The target is a bacterial core-binding (CB) domain-containing protein.

Target sequence: MAKPPKKLMEQVQDIIRLKHYSYSTEKTYISWIRRYIFFHDKRHPKDMGVDEVEAFLTHLAVQEKVSASTQNQAFNALLFLYREVLNIDLGQGINAKRAKTTRYH

Starting binder sequence: SSEEARDAFIEAITKAIFRLRLGPPSIEEVEATRQELLAQMPPELRNDPELMRELREQLRLAKRQAKKEKAAAEKAAQ

All structures here are computed models of the binder with its target, and the outcomes are predictions drawn from them, not measurements.

## Variant 1: L22F

L22, in the binder's first helix, rests against the target's hydrophobic V50, L90 and I94. L22F is predicted to weaken binding, so the starting design remains the baseline. The ring keeps target L90 but otherwise turns to V53, F75 and L79, and binder E50 loses its hydrogen bond to target S67. Phenylalanine may be too bulky to sit where leucine does.

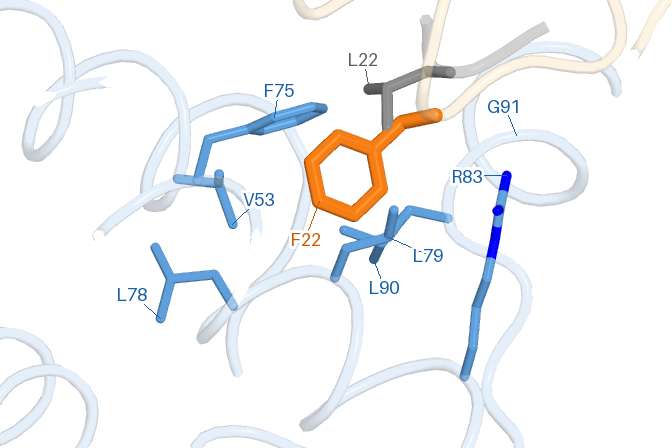
L22F, with the old side chain in gray, the new one in orange, and target residues including V53, F75, L79 and L90 in blue. Each close-up shows one of several predicted models, with close polar atoms joined by dashes; the discussion ignores those that don't recur across predictions.

## Variant 2: F18L

A turn earlier, binder F18 covers target V50, V53, E54, L57 and F75. With F18L the modelled interface improves, and this variant becomes the baseline. Leucine retains contact with target V53, E54 and F75. Since it touches less of the target, the gain may reflect an easier fit for a smaller hydrophobic side chain.

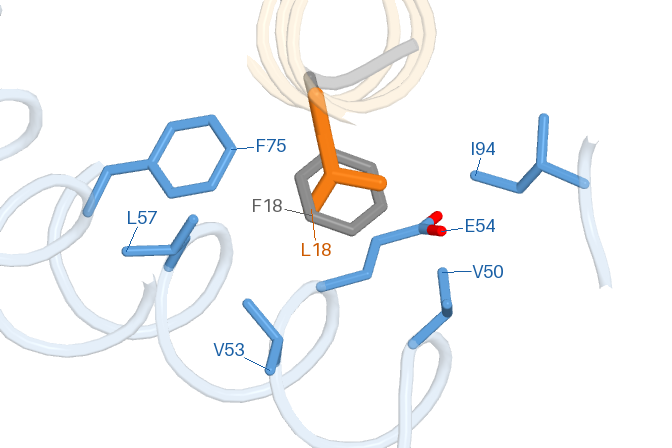
F18L beside target V50, V53, E54, L57 and F75.

## Variant 3: T14I

T14, in binder helix 1, touches target L57 and hydrogen-bonds to target Q71. Predicted affinity is much lower for T14I, and threonine stays. Isoleucine reaches the same residues but has no hydroxyl for the hydrogen bond. Leaving the target's amide against a larger, nonpolar group is the likely cost.

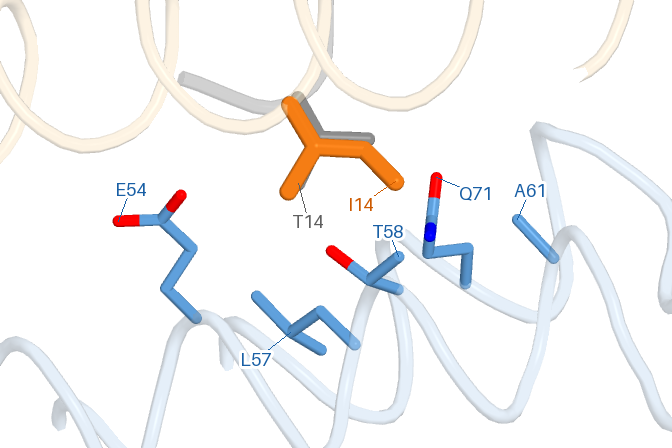
T14I near target L57, T58, A61 and Q71.

## Variant 4: G23W

Binder G23, at the end of helix 1, only grazes target N95 and R98. The modelled interface deteriorates sharply with G23W, which is discarded. Tryptophan lies against both target residues, so the added contact does not explain the result. Glycine may allow a backbone turn or a close approach that a large side chain hinders.

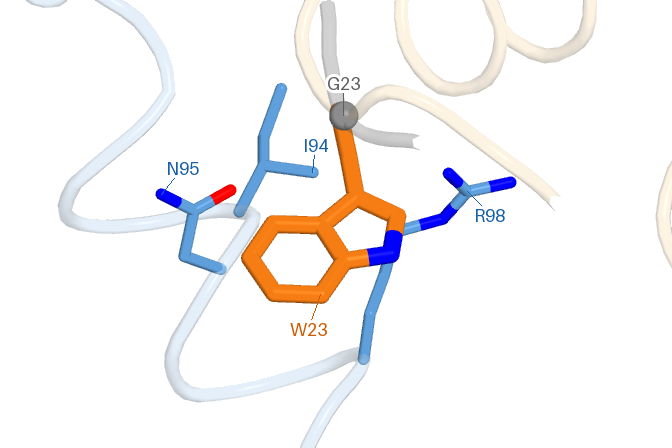
G23W with target I94, N95 and R98.

## Variant 5: I17S

I17, in binder helix 1, has only marginal contact with target F75. I17S is less likely to bind, by the model, and is not kept. Serine makes no lasting target contact, and hydrogen bonds from binder R21 to target R83 and from binder E54 to target N72 disappear, although other contacts form. Isoleucine may act indirectly, supporting the binder's own helix packing.

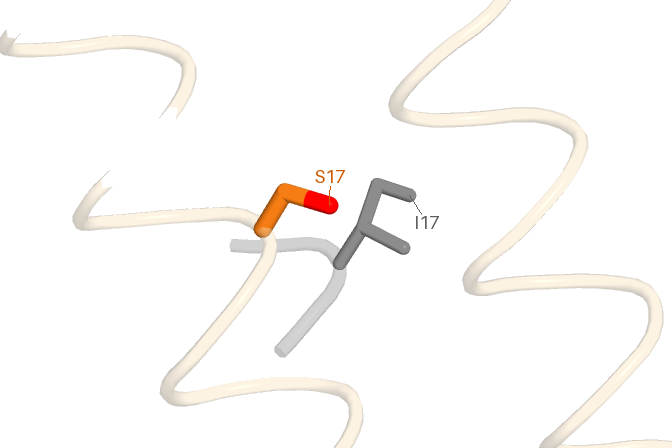
I17S, with no target residue close enough to be drawn.

## Variant 6: R21Q

Binder R21 extends from helix 1 to hydrogen-bond with target N72 and N76, lies along F75, and forms a backbone hydrogen bond with target R83. R21Q is predicted to impair binding severely, leaving the baseline unchanged. Glutamine keeps only the F75 contact, and binder E54 also loses hold of target N72. Arginine's reach and multiple hydrogen-bond donors probably sustain this polar network.

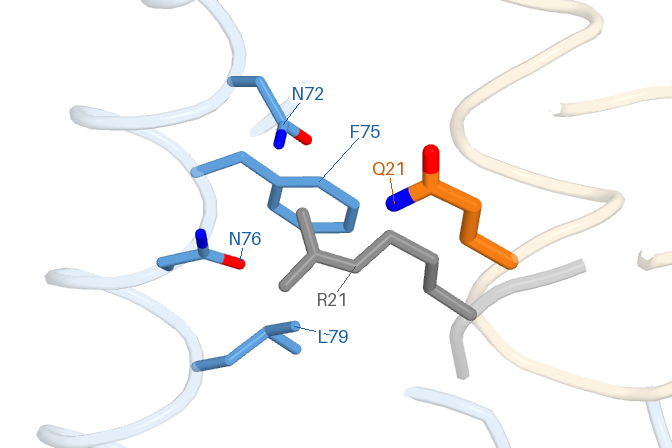
R21Q facing target N72, F75, N76 and L79.

## Variant 7: G23Q

G23Q places a polar side chain at the end of binder helix 1, where glycine brushes target N95 and R98. Predicted affinity is lower, and glycine is retained. Glutamine hydrogen-bonds to target N95, but among other shifts, binder E3 loses its salt bridge to target K65 and binder E54 leaves target N72. Together with G23W, this suggests that side chains fit poorly here, especially bulky ones.

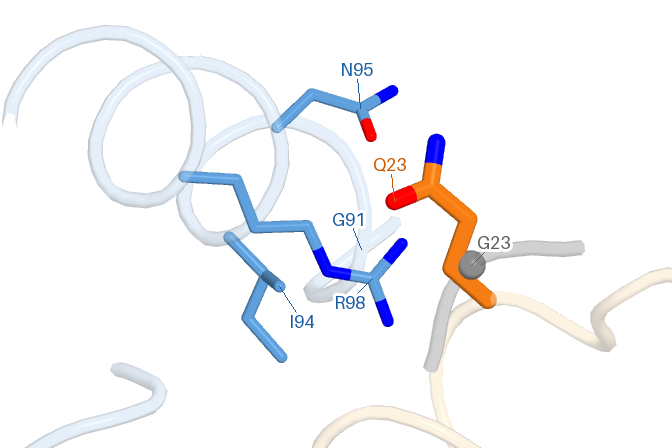
G23Q alongside target G91, I94, N95 and R98.

## Variant 8: E11L

E11, in binder helix 1, sits against target T58. By the model, E11L is far less likely to bind, and the mutation is dropped. Leucine still touches T58, so the contacts offer little explanation. One possibility is that the position is partly exposed to water and suits a polar side chain.

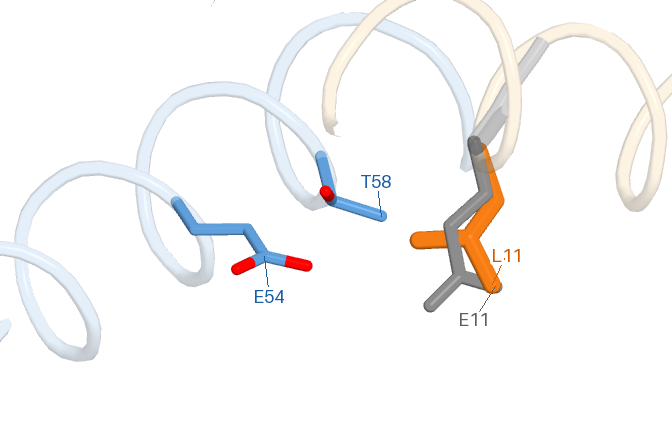
E11L next to target E54 and T58.

## Variant 9: Q58H

In binder helix 3, Q58 hydrogen-bonds to target N72. Q58H is predicted to improve binding and joins F18L in the baseline. Histidine gives up that bond and settles against target A68. Binder E54 gains a hydrogen bond to the A68 backbone, and binder T14 and L22 reach target T58 and F75, respectively, while binder E3 and R21 lose their links to target K65 and R83. The compact ring may let the helices seat more favorably.

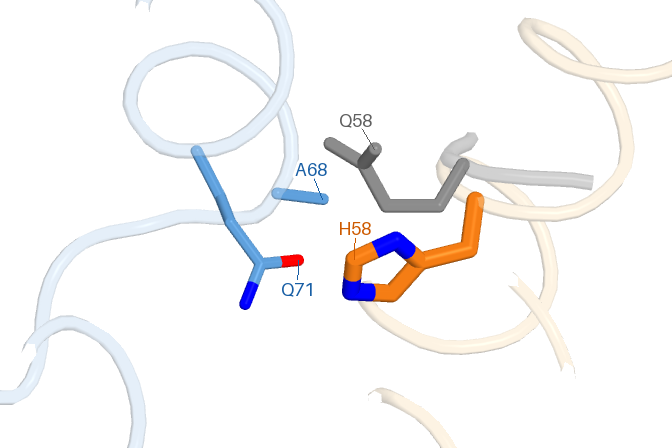
Q58H near target A68 and Q71, with the old binder laid onto the new pose.

## Variant 10: H58F

H58F replaces the binder's new histidine, which touches target A68, with a larger, nonpolar ring. The modelled interface deteriorates greatly, so histidine stays. Phenylalanine finds no stable target contact. Binder E54 and E57 lose their interactions with target A68, and binder D7 loses its salt bridge to target K65. Histidine's size or polarity therefore seems to matter more than aromatic character alone.

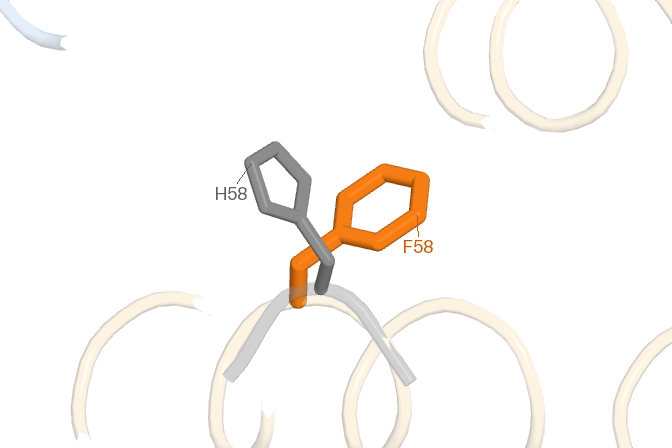
H58F, with the old binder laid onto the new pose and no target residue near enough to be drawn.

## Variant 11: L20W

Binder L20, late in helix 1, meets target R98 through a backbone hydrogen bond. L20W is predicted to weaken binding substantially and is rejected. Tryptophan has no persistent contact with the target, and the binder shifts position. Binder R19 loses its backbone bond to target R98 as binder G23 gains one, and the contacts of binder T14 with target T58 and binder L22 with target F75 vanish. The large ring probably unseats helix 1.

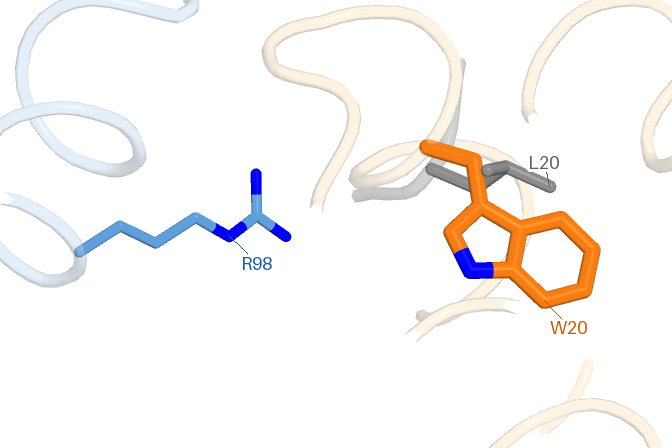
L20W with target R98.

## Variant 12: L61F

L61, in binder helix 3, contacts target N72. Predicted affinity is higher with L61F, making F18L/Q58H/L61F the baseline. Phenylalanine spreads across target A68, S69 and N72. Binder P24 also gains a backbone hydrogen bond to target R98, though binder E57 leaves target A68. The broad ring likely covers a stretch of target helix that leucine only partly reaches.

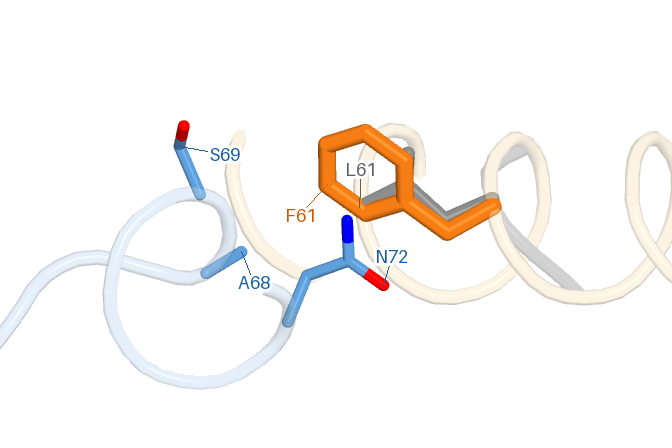
L61F against target A68, S69 and N72.

## Variant 13: R19K

R19, in binder helix 1, forms salt bridges with target D51 and E54 and a backbone hydrogen bond with target R98. R19K leaves predicted affinity essentially unchanged and is not adopted. Lysine loses these interactions and only skims target I94 and R98. The salt bridges may add little net stability, or the retained positive charge may be enough near this acidic patch.

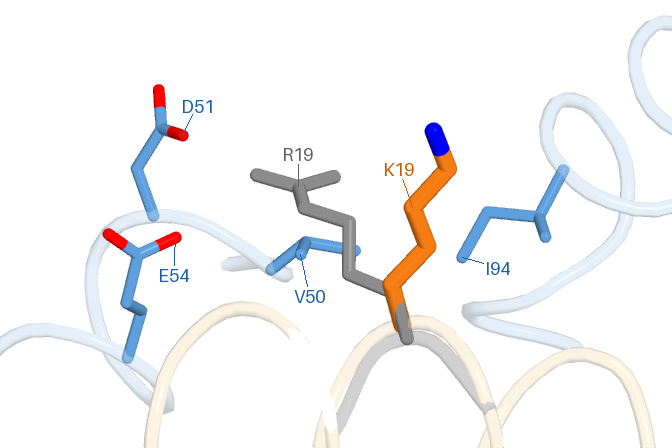
R19K among target V50, D51, E54 and I94.

## Variant 14: L22V

In the baseline, binder L22 contacts target V50, F75 and L90. The modelled interface is about as good with L22V, and leucine is kept. Valine touches target L90 and G91, while binder I17 and L18 pick up target F75 and V50, respectively. Neighbors thus appear to compensate for a smaller aliphatic residue, whereas the bulkier ring of L22F may be harder to accommodate.

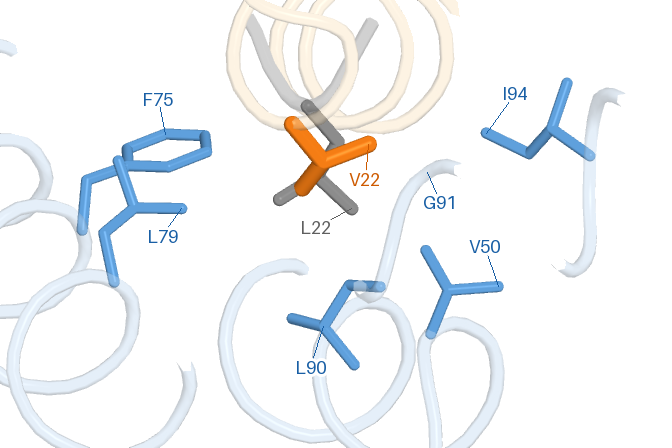
L22V near target V50, F75, L90 and G91.

## Variant 15: E29D

From binder helix 2, E29 lies against target R98 and forms a salt bridge with it. E29D is predicted to have little effect on binding, so the baseline stands. Aspartate preserves both the contact and the salt bridge, suggesting that R98 is flexible enough to pair with an acid of either length.

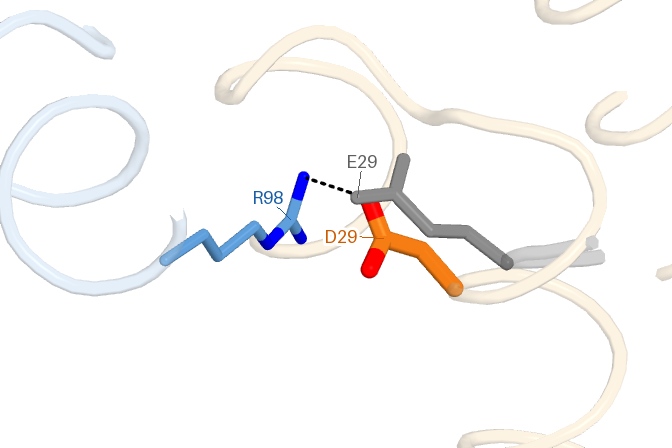
E29D opposite target R98.

## Variant 16: E11Q

E11Q removes the charge from binder E11, which touches target T58, while keeping its approximate shape. The variant is about as likely to bind as the baseline, by the model, and glutamate remains. Glutamine maintains the T58 contact. Set beside E11L, this implies that the position needs polarity or an unbranched stem more than a negative charge.

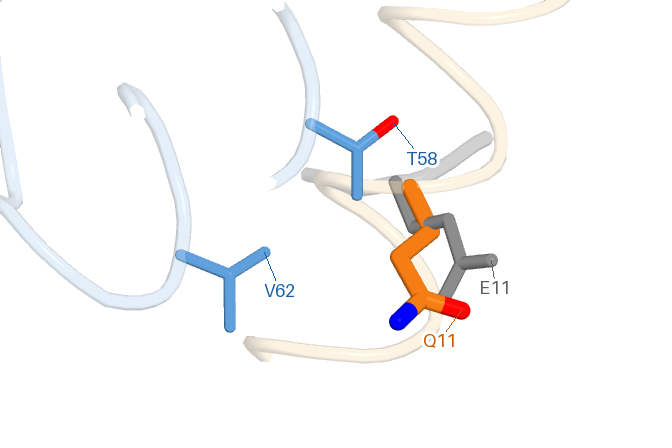
E11Q beside target T58 and V62.

## Final design and what the predictions favor

The best design is F18L/Q58H/L61F. Its predicted binding is far better than that of the starting design, and its interface is modelled with confidence.

Final binder sequence: SSEEARDAFIEAITKAILRLRLGPPSIEEVEATRQELLAQMPPELRNDPELMRELREHLRFAKRQAKKEKAAAEKAAQ

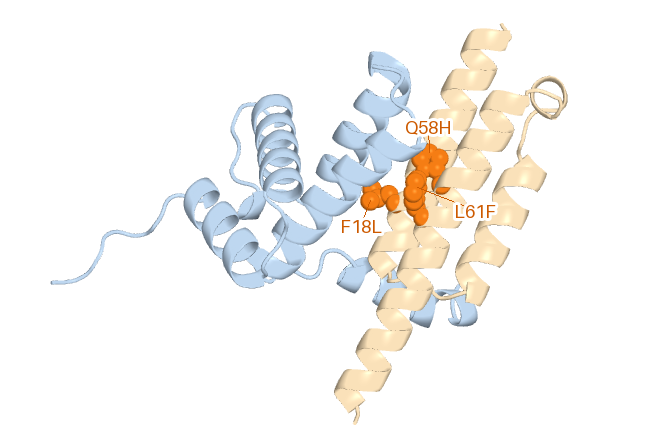
The whole final complex, with the target in pale blue, the binder in pale orange and the side chains changed by F18L/Q58H/L61F as orange spheres.

The predictions favor a binder whose first helix lays moderately sized aliphatic side chains on the target's hydrophobic patch around V50, V53, F75 and L90: leucine at position 18, and leucine or valine at 22. Around them, the binder does best with threonine at 14 to hydrogen-bond with target Q71, arginine at 21 to reach target N72 and N76, and glutamate or glutamine at 11. Isoleucine is preferred to serine at 17, and glycine is favored at 23.

On binder helix 3, the models favor histidine at 58 and phenylalanine at 61, which together cover target A68, S69, Q71 and N72. The binder's charged positions 19 and 29 tolerate conservative swaps, taking arginine or lysine and glutamate or aspartate, respectively.

The changes to avoid, by the predictions, are nonpolar replacements at binder positions 11, 14 and 58, a shorter neutral residue at 21, and extra bulk at 18, 20, 22 or 23. Contact with more target residues does not by itself raise predicted affinity, since each side chain's size and polarity must also suit its site.